User: This site on Cytospin-A mixes oily side chains with positive charges and exposed backbone groups. How can a small helical binder cover the oily parts while giving the polar ones suitable partners?

The target is QDGFNMLLRRHGGSKRNSLLRWCQSRTQGYKNIDITNFSSSWADGLAFCAVYHSYLPSHISYSTLAPENKRENLGLAFKTGEAVGIGRTLTVEEMLRADGPNWQRVLGYVESIYRHFEM

The starting binder is QRPMTRRERLEYYLGRYPQFREYWRLFRERLRRRAGMESVEEVLRNNAALDTFLQLAETEIERLEAQQ

Predicted structure:
């Protein structure tokens, strides 16, 4: 058994991996989505918008969104979350940093989306 | 003090945790098989690949440090 498979097996049931699989499931079929991590996969804002749209289709016109409009996408997502009571714990600026956002902060925000809609 | 770049984090973890060197090699082999990334330079230019590995590594580091 190779060492990378051991690392995956050790963390396959982790909260990080469970939440990642949930994000992937909720966004299945959404255009321009490829969620593989909790930083660069979320930087253009579309992943947040897709998760929110999956629960709140009337709040987000997903088909009109484009990956190049990162600030607009992120702003829309954070406004949408705030409108339904999900704390605005990320900023657009931190998401757009050249070396990416802190992934633990993104994980925490996504967990709060999960808790709001699934718990 | 500025945050470390993805490459700086990788280099630091591979130096600090020798067991991660084998994990890194195997991760690159997986990317070669599944995504056609034939060289280390290709992987190092791919932010999504680096983020995937680094987040798994950082999760493992948290586990190791909690055991101390």
């Amino acid at each position: 058994q190779d060492g990378f498979n051991m690392l995956l097996r050790r963390h396959g049931g982790s909260k990080r991996n469970s939440l990642l699989r949930w994000c992937q499931s909720r966004t299945q079929g959404y255009k321009n989505i490829d969620i593989t991590n909790f930083s660069s996969s979320w930087a253009d804002g579309l992943a947040f918008c897709a998760v929110y749209h999956s629960y709140l289709p009337s709040h987000i016109s997903y088909s009109t969104l484009a990956p190049e409009n990162k600030r607009e996408n992120l702003g829309l997502a954070f406004k949408t979350g705030e409108a339904v009571g999900i704390g605005r714990t990320l900023t657009v600026e931190e998401m757009l940093r050249a070396d990416g956002p802190n992934w633990q902060r993104v994980l925490g925000y996504v967990e709060s989306i999960y808790r709001h809609f699934e718990m | 003090q500025r945050p470390m770049t993805r490459r700086e984090r990788l280099e630091y973890y591979l130096g600090r945790y020798p067991q991660f060197r084998e994990y890194w090699r195997l991760f690159r082999e997986r990317l070669r098989r599944r995504a056609g990334m034939e060289s280390v330079e290709e992987v190092l230019r791919n932010n999504a690949a680096l983020d995937t590995f680094l987040q798994l590594a950082e999760t493992e580091i948290e586990r190791l440090e909690a055991q101390q």

Expert: All structures and outcomes here come from computation, not measurement. Initially, the binder's second helix lies against target G3, F4 and L7, while its fourth meets target R10, H11, W103 and the stretch from T36 to S40. Each design makes replacements in the parent sequence, meaning the best binder so far, and is compared with it.

User: What do Q55D and T59A do together?

Expert: This design ranks lower. In the parent's fourth helix, Q55 hydrogen-bonds to target S39 and the F38 backbone, and T59 touches target H11. Shorter side chains may not reach these partners, but the design has no reliable placement, and neither replacement can be singled out.

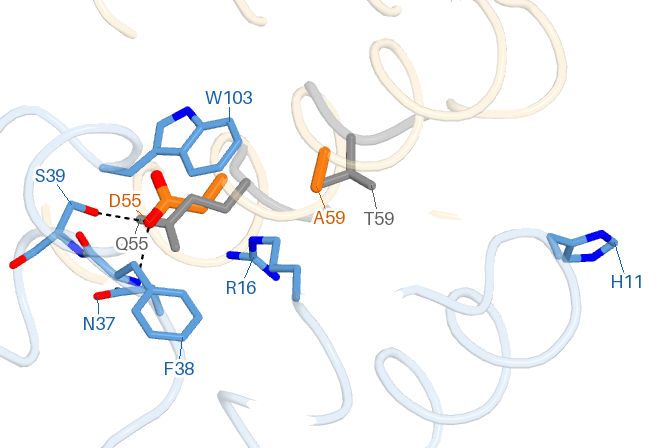
Q55D and T59A near target H11, F38 and S39, with old side chains gray, new ones orange and target residues blue. The close-ups each come from a single predicted structure, whose polar contacts are dashed; the description keeps to bonds found in a majority of the models.

User: What about E60R, on the same helix?

Expert: It is predicted to bind far more weakly. Binder E60 forms a salt bridge with target R10 and a hydrogen bond with H11. The new contacts are uncertain, but arginine probably turns attraction to R10 into repulsion.

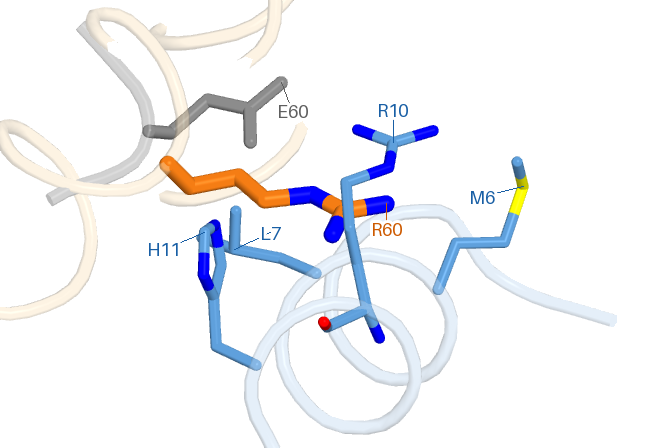
E60R laid onto the parent's pose, beside target L7, R10 and H11.

User: And T59Q?

Expert: The ranking is essentially unchanged, so the parent sequence stays. Glutamine keeps target H11, reaches R16 and W103, and hydrogen-bonds to S14, while binder L26 loses target G3. The cost of taking a polar amide out of water may cancel the gains.

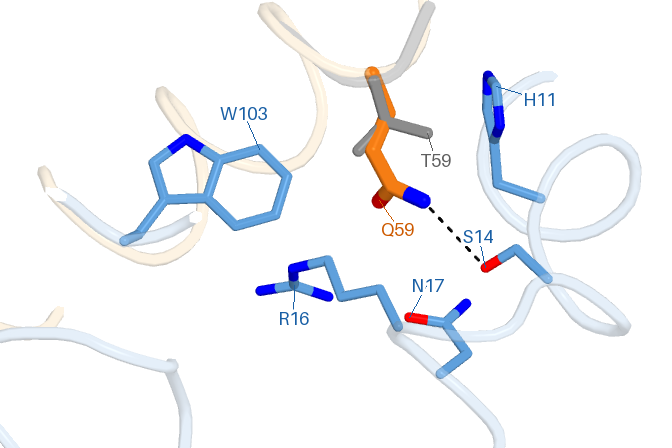
T59Q with target H11, S14, R16 and W103.

User: How does R6N with E60G fare?

Expert: It ranks far lower, with no dependable bound structure. Binder R6, in the first helix, only grazes the target. Glycine cannot make E60's salt bridge to target R10 and tends to loosen helices, though either replacement could be responsible.

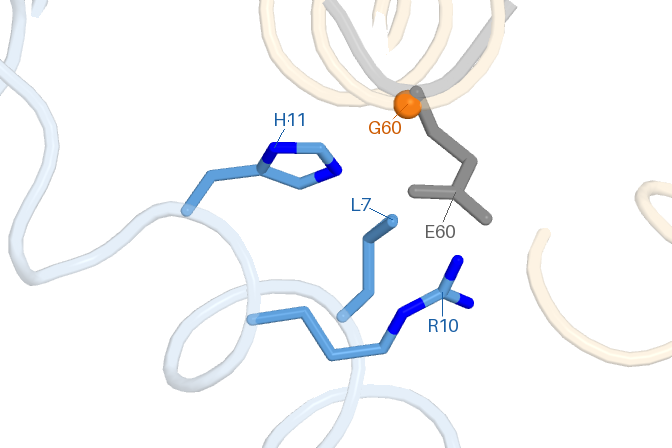
E60G with target L7, R10 and H11.

User: What does Q55N do alone?

Expert: It is predicted to diminish binding greatly. Asparagine keeps the amide but is one carbon shorter. Its placement is unresolved, but it plausibly falls short of glutamine's hydrogen bonds to target F38 and S39.

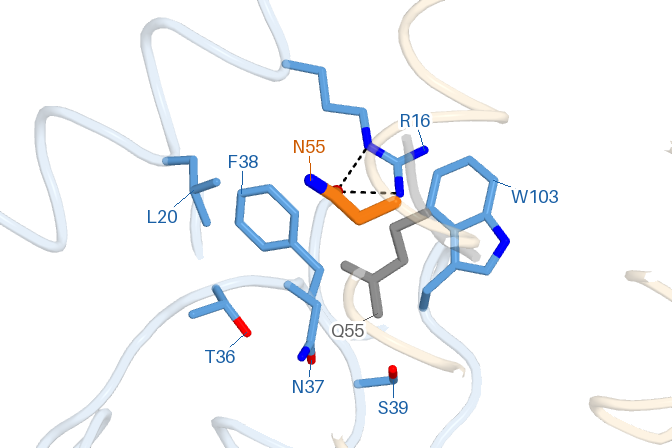
Q55N with target N37, F38, S39 and W103.

User: And E62A, further along the fourth helix?

Expert: Predicted binding is weaker. Binder E62 only brushes target Q104, and the alanine design cannot be placed with confidence, so the contacts do not explain this result.

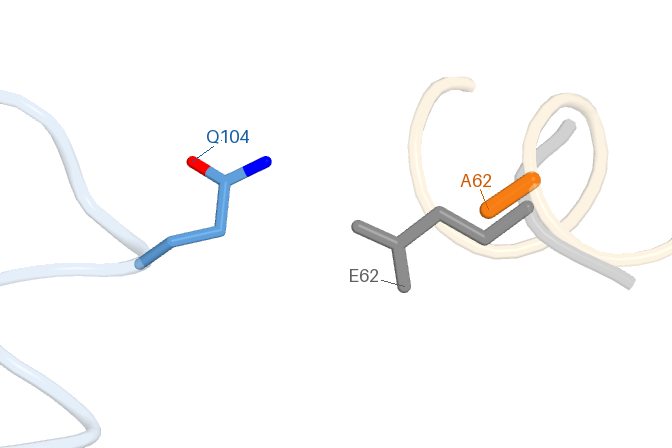
E62A beside target Q104.

User: What happens with N47H and Q55H?

Expert: The pair ranks much lower and has no trustworthy pose. Binder N47 hardly meets target S40, whereas Q55 nestles against target N37 and W103. A rigid histidine ring may fit poorly there, although its effect is not isolated.

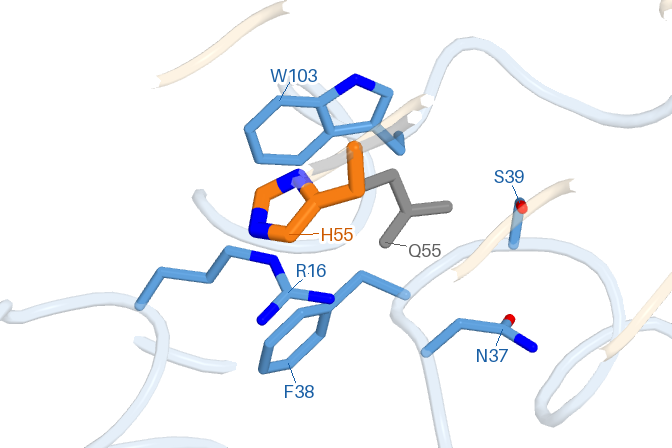
Q55H laid onto the parent's pose, among target N37, F38, S39 and W103.

User: In the second helix, what about Y23F with L26M?

Expert: Predicted binding stays about level, and neither replacement is kept. Phenylalanine preserves tyrosine's contacts with target G3 and L7, suggesting that the hydroxyl matters little. Methionine meets target Q1 instead of G3 and F4, and binder R30 loses its hydrogen bond to target N5.

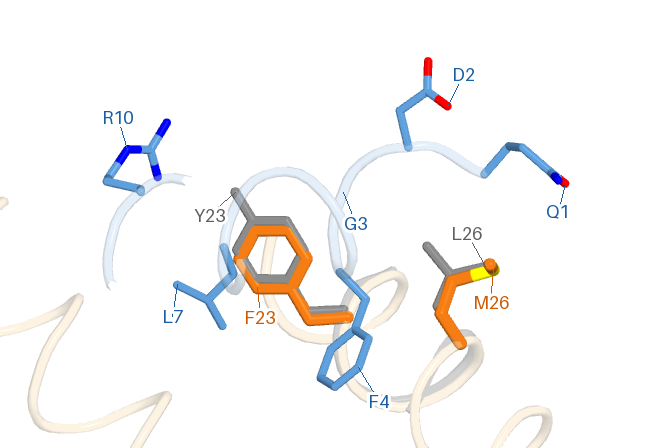
Y23F and L26M with target Q1, G3, F4 and L7.

User: And Q55R?

Expert: This design is predicted to bind much more weakly. Its geometry is uncertain, but arginine would bring extra bulk and positive charge near target R16, probably disrupting the hydrogen bonds that glutamine makes.

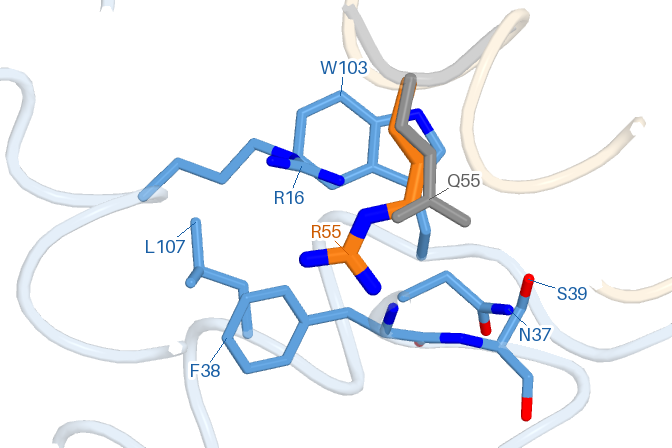
Q55R laid onto the parent's pose, near target R16, F38, S39 and W103.

User: What does T59L do?

Expert: It is predicted to boost binding, and this design becomes the parent sequence. Threonine touches only target H11, while leucine also lies against R16 and W103, although binder E58 loses its packing against that tryptophan. Glutamine reaches the same residues without benefit, so leucine's nonpolar character probably matters, suiting the rings and the arginine's hydrocarbon stem.

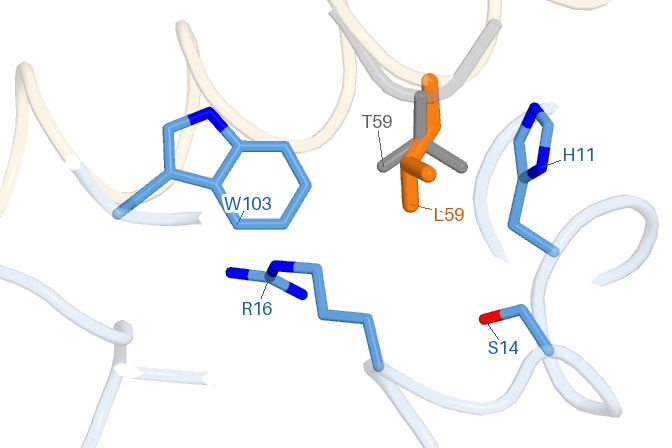
T59L with target H11, R16 and W103.

User: How about R6T?

Expert: It ranks far below the parent. Binder R6 merely skims target S40 and the A98 to G100 loop, and no reliable arrangement emerges with threonine. The contacts leave this large loss unexplained.

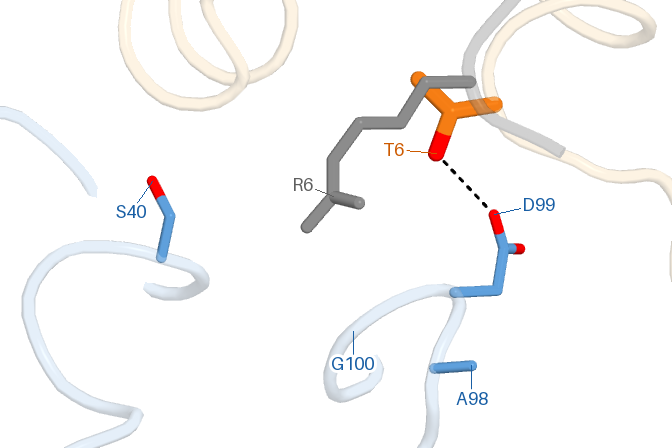
R6T with target S40, A98, D99 and G100.

User: And L59S?

Expert: Serine is predicted to diminish binding. It retains target H11 but loses R16 and W103, and binder Q55 also loses its hold on R16. Binder L56 and E58 gain packing with target L7 and W103, respectively, apparently too little to make up for leucine.

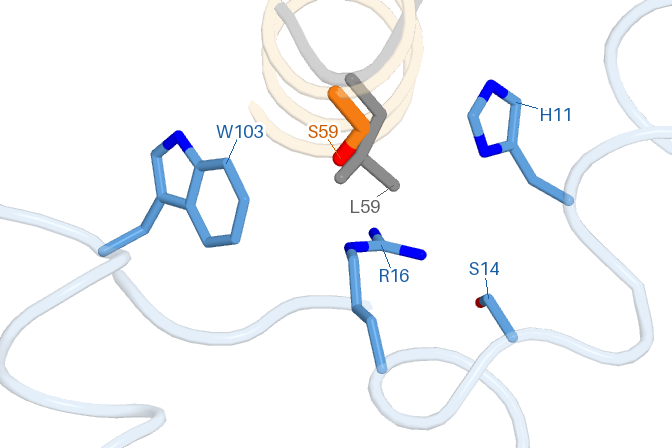
L59S with target H11, R16 and W103.

User: What comes of E60D?

Expert: The design ranks far lower. Aspartate keeps the salt bridge to target R10 and touches H11, but loses the H11 hydrogen bond and the L7 contact. Other contacts shift too, including a new salt bridge from binder R30 to target D2. Charge alone seems insufficient without glutamate's reach.

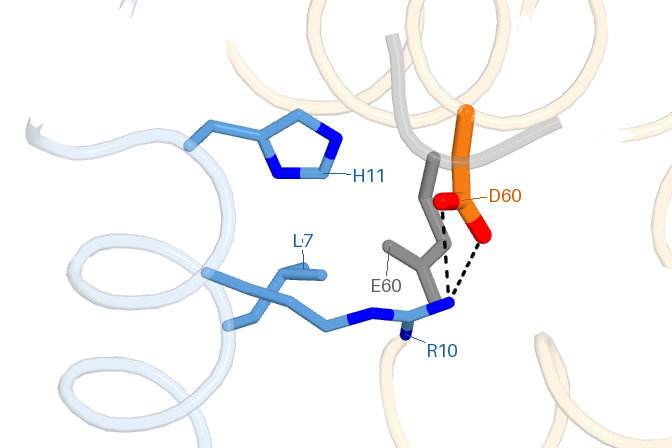
E60D with target L7, R10 and H11.

User: And Q55E?

Expert: It is predicted to bind more tightly and is carried forward alongside L59. In the parent, Q55 hydrogen-bonds to target R16, S39 and the F38 backbone. Glutamate keeps these partners, forms a salt bridge with R16 and adds a bond to the S39 backbone, while binder D51 trades its S39 hydrogen bond for simple contact. The likely advantage is glutamine's length combined with a complementary charge.

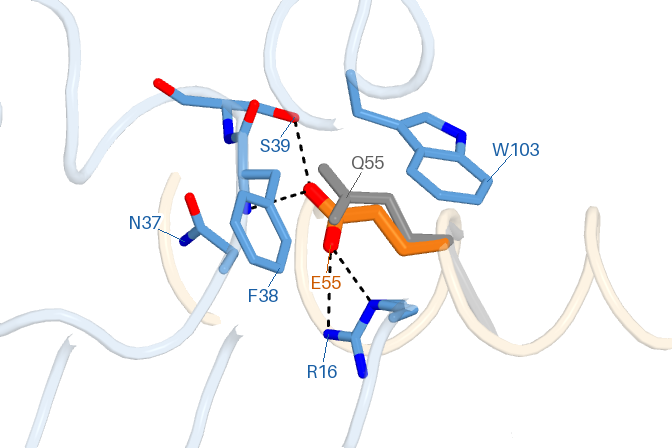
Q55E with target R16, F38, S39 and W103.

User: What does L59T do in this background?

Expert: Restoring threonine ranks lower, so leucine stays. Contact shrinks from target H11, R16 and W103 to H11 alone, supporting the idea that a larger nonpolar side chain suits this spot.

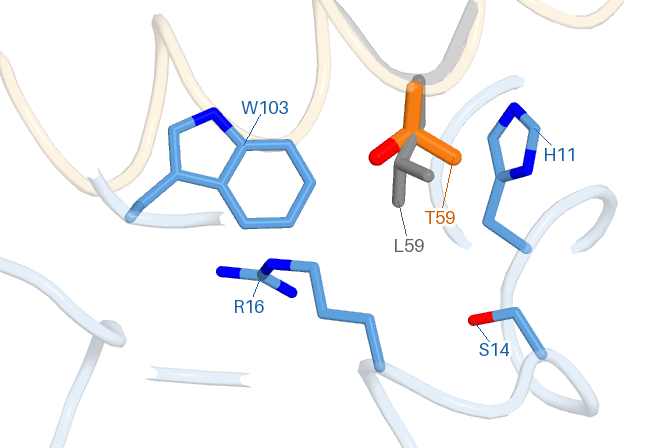
L59T with target H11, R16 and W103.

User: What about L26E with R30I?

Expert: Together they rank higher, giving a new parent sequence. Binder L26, by now touching target D2, gives way to a glutamate that meets G3 and hydrogen-bonds to the F4 backbone. Isoleucine keeps arginine's contact with target F4 but loses the N5 hydrogen bond. A carboxylate may suit the free backbone NH groups where the target helix begins, and isoleucine may suit the phenyl ring, but their contributions cannot be separated.

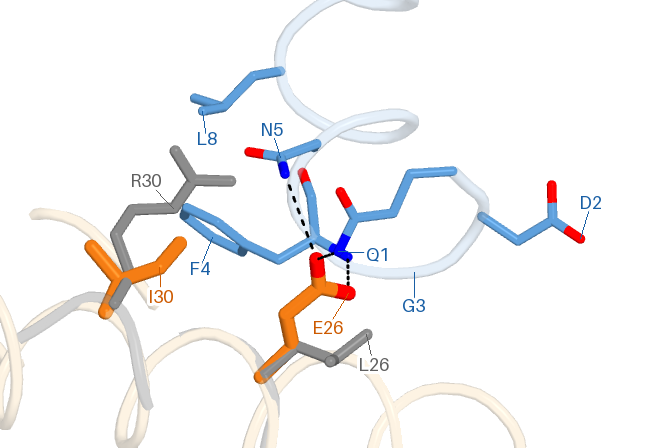
L26E and R30I with target D2, G3, F4 and N5.

User: And I30A?

Expert: This replacement is predicted to weaken binding. Alanine loses target F4 and finds no consistent partner, while binder R63 loses target H11. Position 30 apparently needs enough bulk to reach the F4 ring.

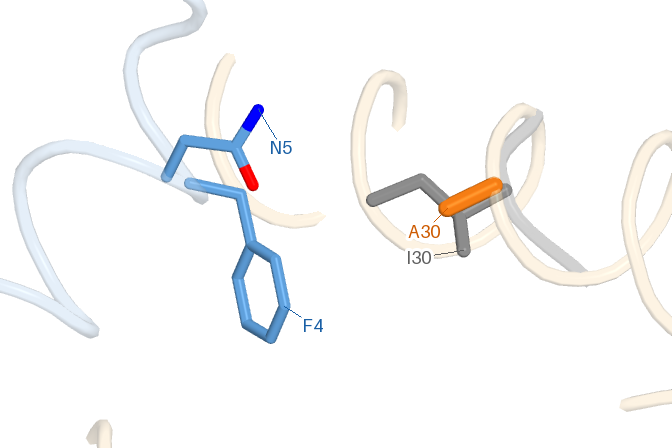
I30A with target F4 and N5.

User: Which design is best overall?

Expert: The one carrying L26E, R30I, Q55E and T59L ranks far higher than the start, and its interface is confidently predicted.

Its sequence is QRPMTRRERLEYYLGRYPQFREYWREFREILRRRAGMESVEEVLRNNAALDTFLELAELEIERLEAQQ

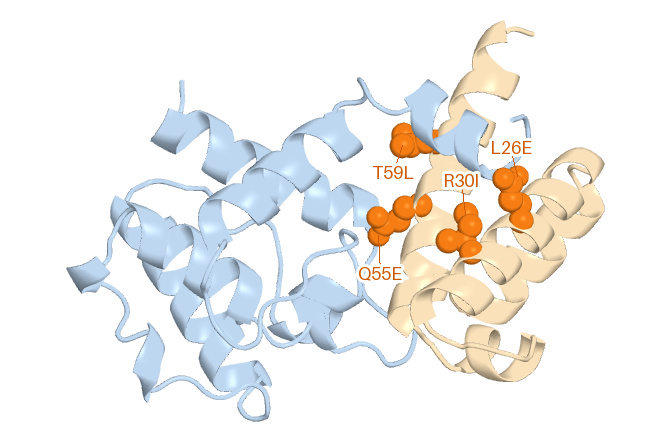
The final complex, with the target pale blue, the binder pale orange and side chains that differ from the start as orange spheres.

User: So what does this target want from a binder?

Expert: The predictions favor glutamate at binder positions 55 and 60, the first meeting target R16 and the F38 and S39 backbone, the second meeting R10 and H11. Between them, position 59 does best with nonpolar leucine against target H11, R16 and W103. Binder D51, T52 and E58 add hydrogen bonds, though no replacement tests them.

Around target F4, the favored surface is hydrophobic, built from binder Y23, F27, I30, F53 and L56, with E26 bonding to the target backbone alongside.

The predictions argue against shorter or positive side chains at binder positions 55 and 60, and against small ones at 30 and 59. They also favor keeping binder R6 and E62, despite how little these touch the target.